The target is an ArsR family transcriptional regulator from Bacillales. The site addressed here is mostly helical, with a short loop at its center.

Target sequence: MNTSVMQLTLLTLAEPNRFNIVELLKKGPRSVGEIVQALGISQPHVSRHLRILSEAGLVRSRSKAQQRIYSLEAGPFQELDEWFDSFSILWEERLDNFEDYMLDYKKKEEQ

The starting binder is an antibody Fv: VH: QVQLVQSGAEVKKPGASVKVSCKAFGYTFTDYAIHWVRQAPGQGLEWVGWINPYFGSTNYAQKFQGRVTMTRDTSISTAYMELSRLRSDDTAVYYCARLVGQRGGFDIWGQGTMVTVSS VL: DIQMTQSPSSVSASVGDRVTIACRASESVSNYLNWYQQRPGKAPQLLIYAASTLQSGVPSRFSGSGSGTDFTLTINSLQPEDFATYYCQQDYDDAYTFGGGTKLEIK

Predicted starting complex, target first:
């Protein structure tokens, strides 16, 4: 993964309004109007934040009827997840992978 | 029916605090920010601030920074505004209102709560 | 914060008259301008949003116009129920500033 792309994602999400827009969009796609009404931030400010999020590759939009609908791009968040996983050596205990976890789970169920 | 219902009138002495409630009916409470607007007797409308019930985040007019606290309880679809260190010029009707997006303004208002501050 | 100035502060008119109320913003608010009607003893009610769009249920005798800094509310053929105070309000910035109001009184 490109380190400069990761840094852009982190810098973009650090702004509180953009963070909250992303949190809202985790529940599903939203129009600009739906974001404005839920968050209380004025529409010009929401639109500016959505442009910044889009330019950073974190959201995408599509037209549906007479509205522009925004949704999250999965890729950058998958890369963040991988980056956080790279710190797993700092923990005392961890599960190594899903297979090992499921095998342990199945052993408990059979006993 | 969509409506906002506010708590009853309050009479307070200078220096006290008041907490006004605003209960939402007929819509998904967490989908709409709640704004608070006040009106002193014979005066115009003055914006106090908003709370977004989804996150509980707030934004206050600078005039009220440090004296106003807005909260909510999503389990009962209720927003609250608390104003502390009351002065006689805080005497006003306090309204809650729902913001509609898409450049839509405040489409639903509570009935208002009269707060009187007198010695 | 963007300041909103209304004029006149009051106006006397008769049933059937045409009335125009002005609102000026201290800086451009594009079309992010709302109008509210407040009858005595009642909460405000939204009349117009986005400068010129009538809220559902508002009679067609009300109209809004303007963009940028100068806005107008027009009431054609006044009815008895139109005697109230009218407020403009910007929702361009996060201060949601109201104008000082215009009281419309029966002549």
């Amino acid at each position: 993964m490109n380190t400069s792309v990761m840094q852009l994602t982190l810098l973009t999400l650090a702004e509180p309004n953009r963070f909250n827009i992303v949190e809202l969009l985790k529940k599903g796609p939203r129009s600009v109007g739906e974001i404005v009404q839920a968050l209380g931030i004025s529409q010009p400010h929401v639109s500016r934040h959505l442009r910044i999020l889009s330019e950073a590759g974190l959201v995408r939009s599509r037209s549906k009827a007479q509205q522009r609908i925004y949704s999250l791009e999965a890729g950058p968040f998958q890369e963040l997840d991988e980056w956080f996983d790279s710190f797993s050596i700092l923990w005392e205990e961890r599960l190594d992978n899903f297979e090992d976890y499921m095998l342990d789970y199945k052993k408990k169920e059979e006993q | 029916q969509v409506q906002l219902v506010q708590s009853g009138a309050e009479v307070k002495k200078p220096g006290a605090s008041v907490k006004v409630s605003c209960k939402a009916f007929g819509y998904t409470f967490t989908d709409y920010a709640i704004h608070w607007v006040r009106q002193a007797p014979g005066q115009g409308l003055e914006w106090v601030g908003w709370i977004n019930p989804y996150f509980g985040s707030t934004n206050y007019a600078q005039k009220f920074q440090g004296r106003v606290t807005m909260t909510r309880d999503t389990s009962i679809s209720t927003a609250y505004m608390e104003l502390s260190r009351l002065r006689s010029d805080d005497t006003a009707v306090y309204y809650c209102a729902r913001l509609v997006g898409q450049r839509g303004g405040f489409d639903i208002w509570g009935q208002g709560t009269m707060v009187t501050v007198s010695s | 914060d963007i300041q909103m100035t209304q004029s006149p502060s009051s106006v006397s008119a008769s049933v059937g008259d045409r009335v125009t109320i002005a609102c000026r913003a201290s800086e451009s608010v594009s079309n992010y301008l709302n109008w509210y009607q407040q009858r005595p003893g009642k909460a405000p009610q939204l009349l117009i949003y986005a400068a010129s769009t009538l809220q559902s249920g508002v009679p067609s005798r009300f109209s809004g116009s303007g963009s940028g800094t100068d806005f107008t509310l027009t009431i054609n053929s006044l009815q008895p129920e139109d005697f109230a105070t009218y407020y403009c309000q910007q929702d361009y910035d996060d201060a949601y500033t109201f104008g000082g109001g215009t009281k419309l009184e029966i002549k």

Binder residues carry H: or L: for the heavy or light chain and are numbered sequentially along each; target residues have no prefix. The heavy chain covers helical surfaces around Leu24 and Gln37, the light chain lies near Pro44, and both reach the Gly40–Ser42 loop.

All structures and outcomes here are computed predictions, not measurements. Each design is compared with its parent, the best design so far.

## Design 1: H:Asn52→Tyr

Under H:Asn52→Tyr, the interface is predicted to become far weaker. The parent's asparagine, in CDR-H2, rests against Leu39. The variant cannot be placed reliably on the target, perhaps because an aromatic ring needs more room than this spot offers.

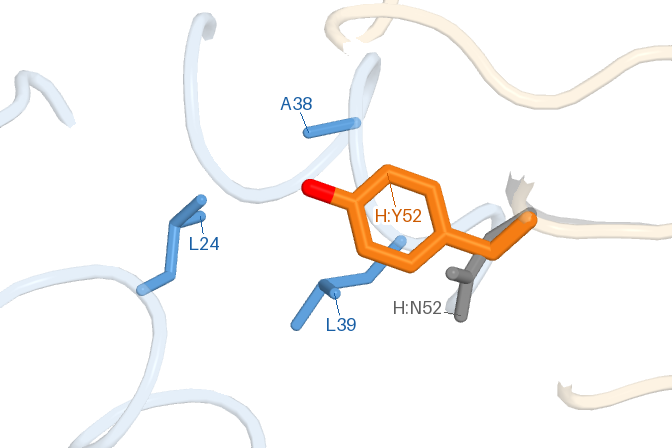
H:Asn52→Tyr laid onto the parent's pose, with the old side chain gray, the new one orange, and target residues Leu24, Ala38 and Leu39 blue. In every panel, a dashed line is a polar contact in that particular model; only those that persist from model to model count as bonds in the text.

## Design 2: L:Asp94→Glu

With L:Asp94→Glu, the binder is expected to bind much more loosely. This CDR-L3 aspartate hydrogen-bonds to His45 and to the backbone and side chain of Ser42. Glutamate keeps the charge but yields no dependable pose, suggesting that these bonds need the shorter reach.

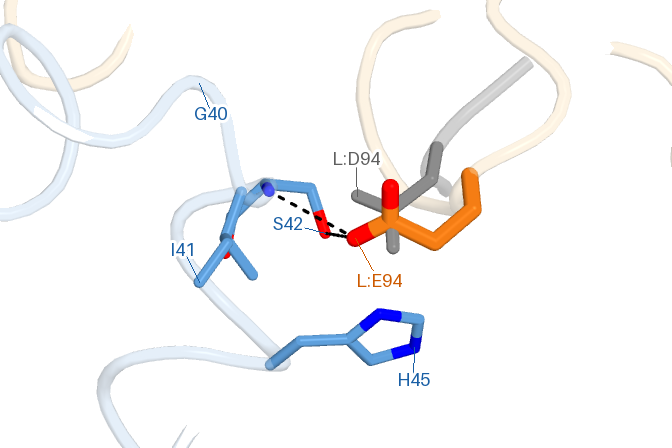
L:Asp94→Glu beside Gly40, Ile41, Ser42 and His45.

## Design 3: H:Phe55→Tyr

The computed outcome of H:Phe55→Tyr is a large loss of engagement. The CDR-H2 phenylalanine lies against Asn20, Glu23 and Leu39. The variant's placement is uncertain, but the added hydroxyl may crowd this patch or be costly to bury.

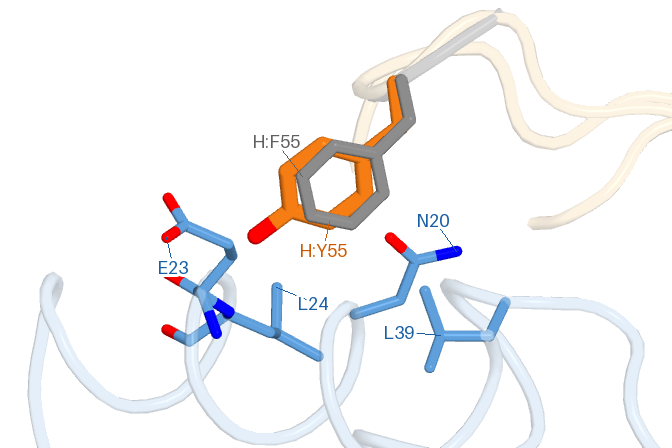
H:Phe55→Tyr laid onto the parent's pose, with Asn20, Glu23, Leu24 and Leu39.

## Design 4: H:Asp31→Ser

H:Asp31→Ser sharply decreases predicted affinity. In the parent, this CDR-H1 residue hydrogen-bonds to Ala38, backbone to backbone. Serine could do the same, yet no reliable pose emerges, so the contacts leave the loss unexplained.

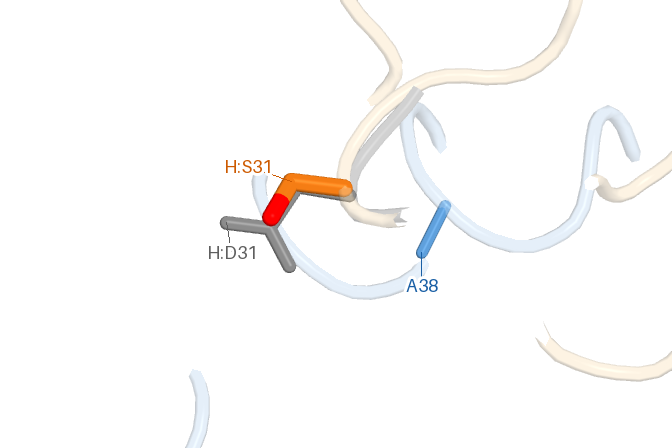
H:Asp31→Ser laid onto the parent's pose, next to Ala38.

## Design 5: H:Ser57→Gln

In the H:Ser57→Gln variant, the modelled hold on the target is stronger. Serine in CDR-H2 only grazes Asn20, whereas glutamine hydrogen-bonds to Asn17 and Asn20. Nearby, H:Asn52 gains a bond to the Leu39 backbone. The longer amide probably spans a gap that serine cannot. This design becomes the parent.

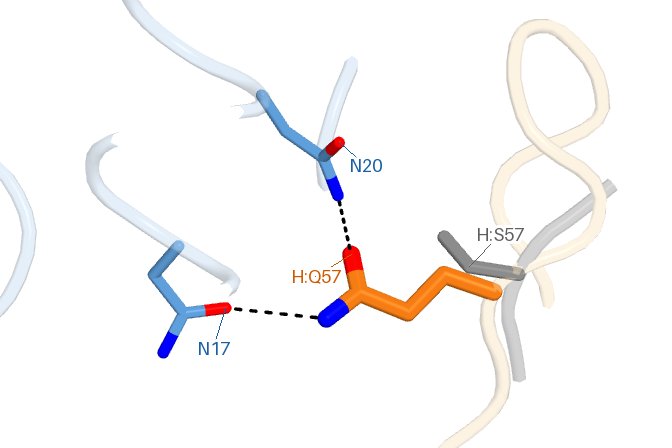
H:Ser57→Gln with Asn17 and Asn20.

## Design 6: H:Asn52→Ser

Under H:Asn52→Ser, the predicted interface weakens. Serine still touches Leu39, but the hydrogen bond moves from that residue's backbone to the backbone of Ala38. H:Leu99 also loses its packing against Val36 and Gly40, and L:Tyr96 its bond to the Ser42 backbone. With tyrosine also faring poorly, asparagine seems to have the size and polarity this position needs.

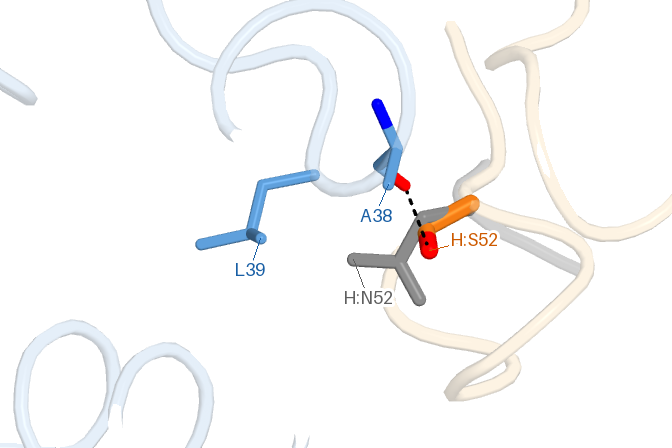
H:Asn52→Ser with Ala38 and Leu39.

## Design 7: H:Leu99→Asn

With H:Leu99→Asn, the binder is expected to bind about as before. The CDR-H3 leucine nestles against Val36, Gln37 and Gly40; asparagine instead hydrogen-bonds to the Val36 backbone. The H:Arg103 backbone gains a bond to Gln43, while H:Trp50 loses its packing against Leu39. Polar gains may offset the lost packing, and the parent keeps leucine.

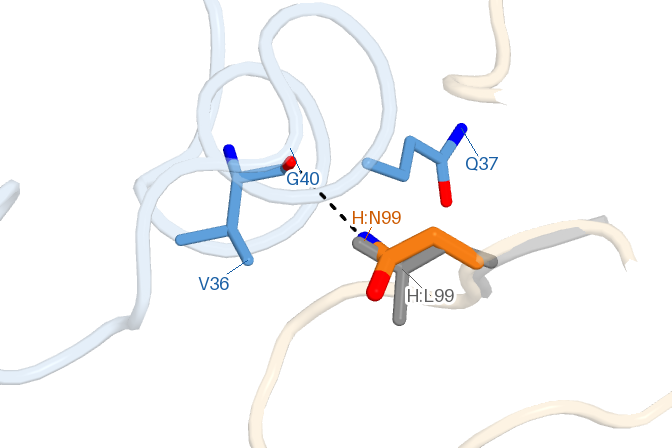
H:Leu99→Asn among Val36, Gln37 and Gly40.

## Design 8: H:Val100→Ser

The computed outcome of H:Val100→Ser is improved engagement. Either residue at this CDR-H3 position merely brushes Gln37, and L:Tyr96 loses its bond to the Ser42 backbone, so the contacts do not account for the gain. A small polar residue may suit the loop's shape or exposure better. The mutation is carried forward.

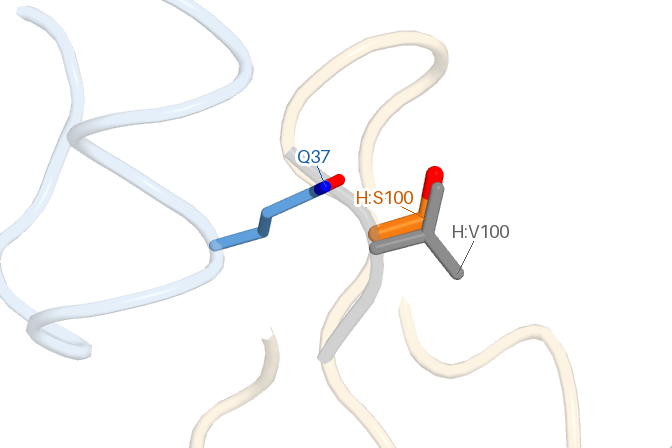
H:Val100→Ser near Gln37.

## Design 9: H:Phe55→Ile

H:Phe55→Ile leaves predicted affinity essentially unaltered. In the current parent, the ring meets Asn20, Glu23, Leu24 and Leu39, while isoleucine retains only Asn20 and Glu23. Set beside the tyrosine result, this suggests that nonpolar character matters more than aromaticity. Phenylalanine stays.

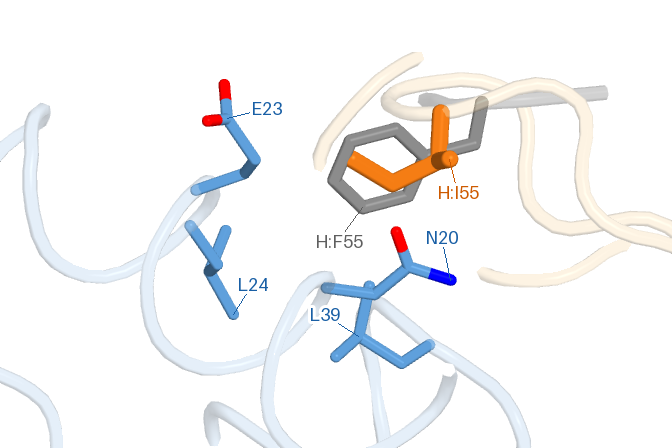
H:Phe55→Ile with Asn20, Glu23, Leu24 and Leu39.

## Design 10: L:Tyr96→Gln

In the L:Tyr96→Gln variant, the modelled hold is about the same. The CDR-L3 tyrosine hydrogen-bonds to the Gly40 backbone. Glutamine makes no consistent contact, although H:Gln102 now leans against Glu34. The tyrosine's bond appears dispensable or compensated for, and the parent is retained.

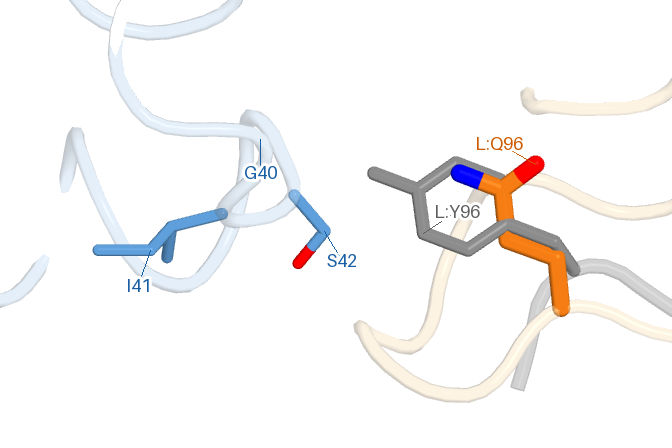
L:Tyr96→Gln near Gly40, Ile41 and Ser42.

## Design 11: L:Tyr32→Phe

Under L:Tyr32→Phe, the predicted interface is neither clearly stronger nor weaker. Both rings sit against Gln43 and Pro44 from CDR-L1, and H:Gln102 again picks up Glu34. The ring likely does the work, with little help from the hydroxyl. The mutation is not kept.

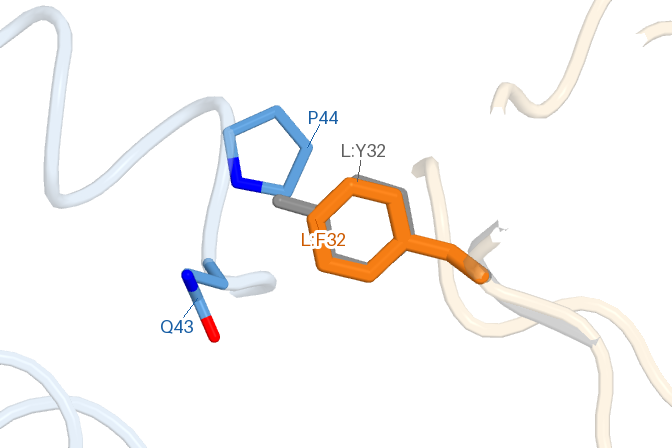
L:Tyr32→Phe beside Gln43 and Pro44.

## Design 12: H:Tyr32→Phe

With H:Tyr32→Phe, binding is expected to stay much as it is. This CDR-H1 ring lies against Gln37 with or without its hydroxyl, which again seems to add little. The parent keeps tyrosine.

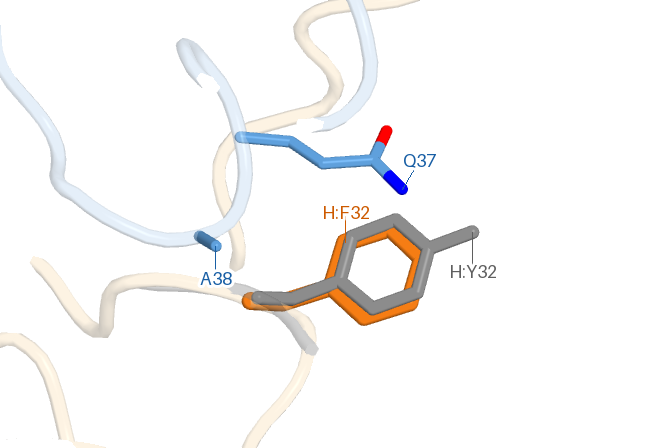
H:Tyr32→Phe beside Gln37 and Ala38.

## Design 13: L:Asp91→Ser

For L:Asp91→Ser, the computed outcome is better engagement. The CDR-L3 aspartate only skims Ser42, and serine makes similarly faint contact with Ser42 and Pro44. No new bond explains the gain. One possibility is that an unpaired charge near the interface is costly to take out of water. This design becomes the parent.

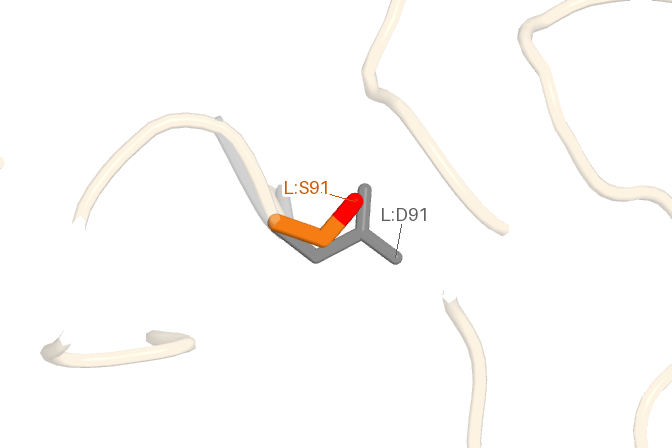
L:Asp91→Ser, with no target residue close enough to be drawn.

## Design 14: H:Trp50→Val

H:Trp50→Val decreases predicted affinity. The CDR-H2 tryptophan spreads over Leu39, Gly40 and Ile41 and hydrogen-bonds to the Gly40 backbone, whereas valine hardly reaches Gly40. H:Leu99 also loses Val36 and Gly40, and L:Tyr96 loses its bond to Gly40. Glycine leaves the main chain accessible, and a broad indole probably covers it as valine cannot. Tryptophan stays.

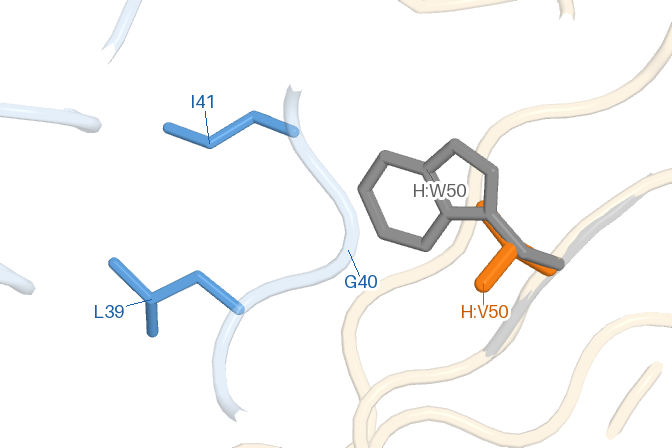
H:Trp50→Val with Leu39, Gly40 and Ile41.

## Design 15: H:Ala33→Asn

In the H:Ala33→Asn variant, the modelled hold is far weaker. The CDR-H1 alanine shares a main-chain hydrogen bond with Gln37; asparagine bonds instead to the backbones of Leu39 and Gly40. Other new bonds link H:Asn52 to the Ala38 backbone, H:Tyr54 to Lys27 and H:Gln57 to Asn17.

However, H:Asp31 loses its bond to Ala38, H:Tyr32 its packing against Gln37, and H:Trp50 its bond to Gly40. The larger side chain plausibly pushes CDR-H1 off the helix, at a cost the new bonds do not repay. The parent is retained.

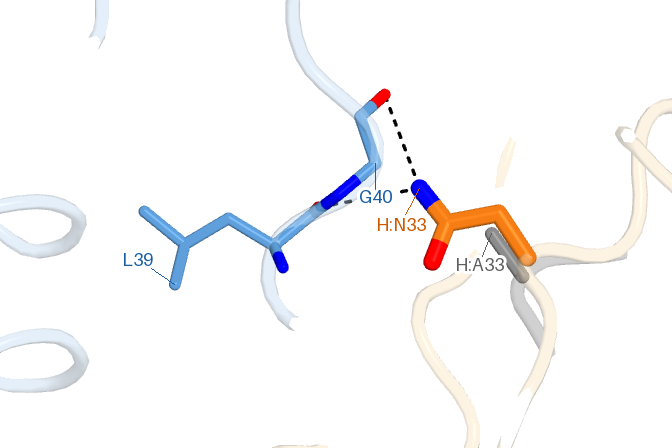
H:Ala33→Asn with Leu39 and Gly40, the parent laid onto the variant's pose.

## The resulting binder

Design 13 is the best overall. It carries H:Ser57→Gln, H:Val100→Ser and L:Asp91→Ser, and is predicted to bind far better than the start.

Its sequence: VH: QVQLVQSGAEVKKPGASVKVSCKAFGYTFTDYAIHWVRQAPGQGLEWVGWINPYFGQTNYAQKFQGRVTMTRDTSISTAYMELSRLRSDDTAVYYCARLSGQRGGFDIWGQGTMVTVSS VL: DIQMTQSPSSVSASVGDRVTIACRASESVSNYLNWYQQRPGKAPQLLIYAASTLQSGVPSRFSGSGSGTDFTLTINSLQPEDFATYYCQQSYDDAYTFGGGTKLEIK

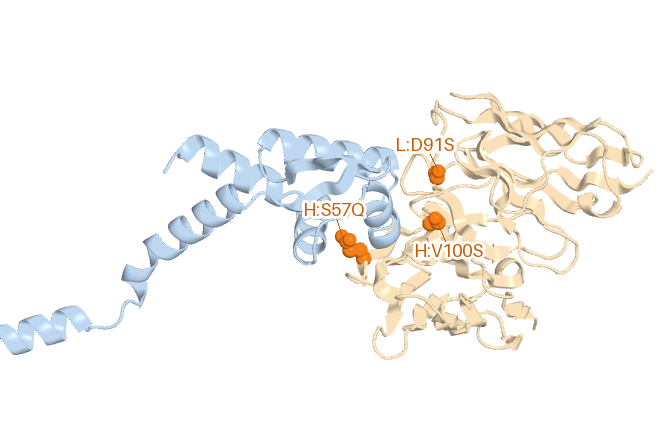
The whole final complex, with the target pale blue, the binder pale orange, and side chains that differ from the start as orange spheres.

## What this target wants

The predictions favor a close fit to the target's main chain from Gln37 to Ser42. That means a small H:Ala33, so that CDR-H1 can pair with the target backbone, a broad H:Trp50 over Gly40, a compact amide at H:Asn52, and the short carboxylate of L:Asp94 at Ser42 and His45. Around this core, they favor a nonpolar residue at H:55, a glutamine at H:57 that reaches Asn20, and small, neutral serines at H:100 and L:91.

They tolerate phenylalanine at H:32 or L:32, asparagine at H:99 and glutamine at L:96, each tested separately. They disfavor tyrosine or serine at H:52, valine at H:50 and asparagine at H:33. They also warn against substitutions that look mild: glutamate at L:94, tyrosine at H:55 and serine at H:31.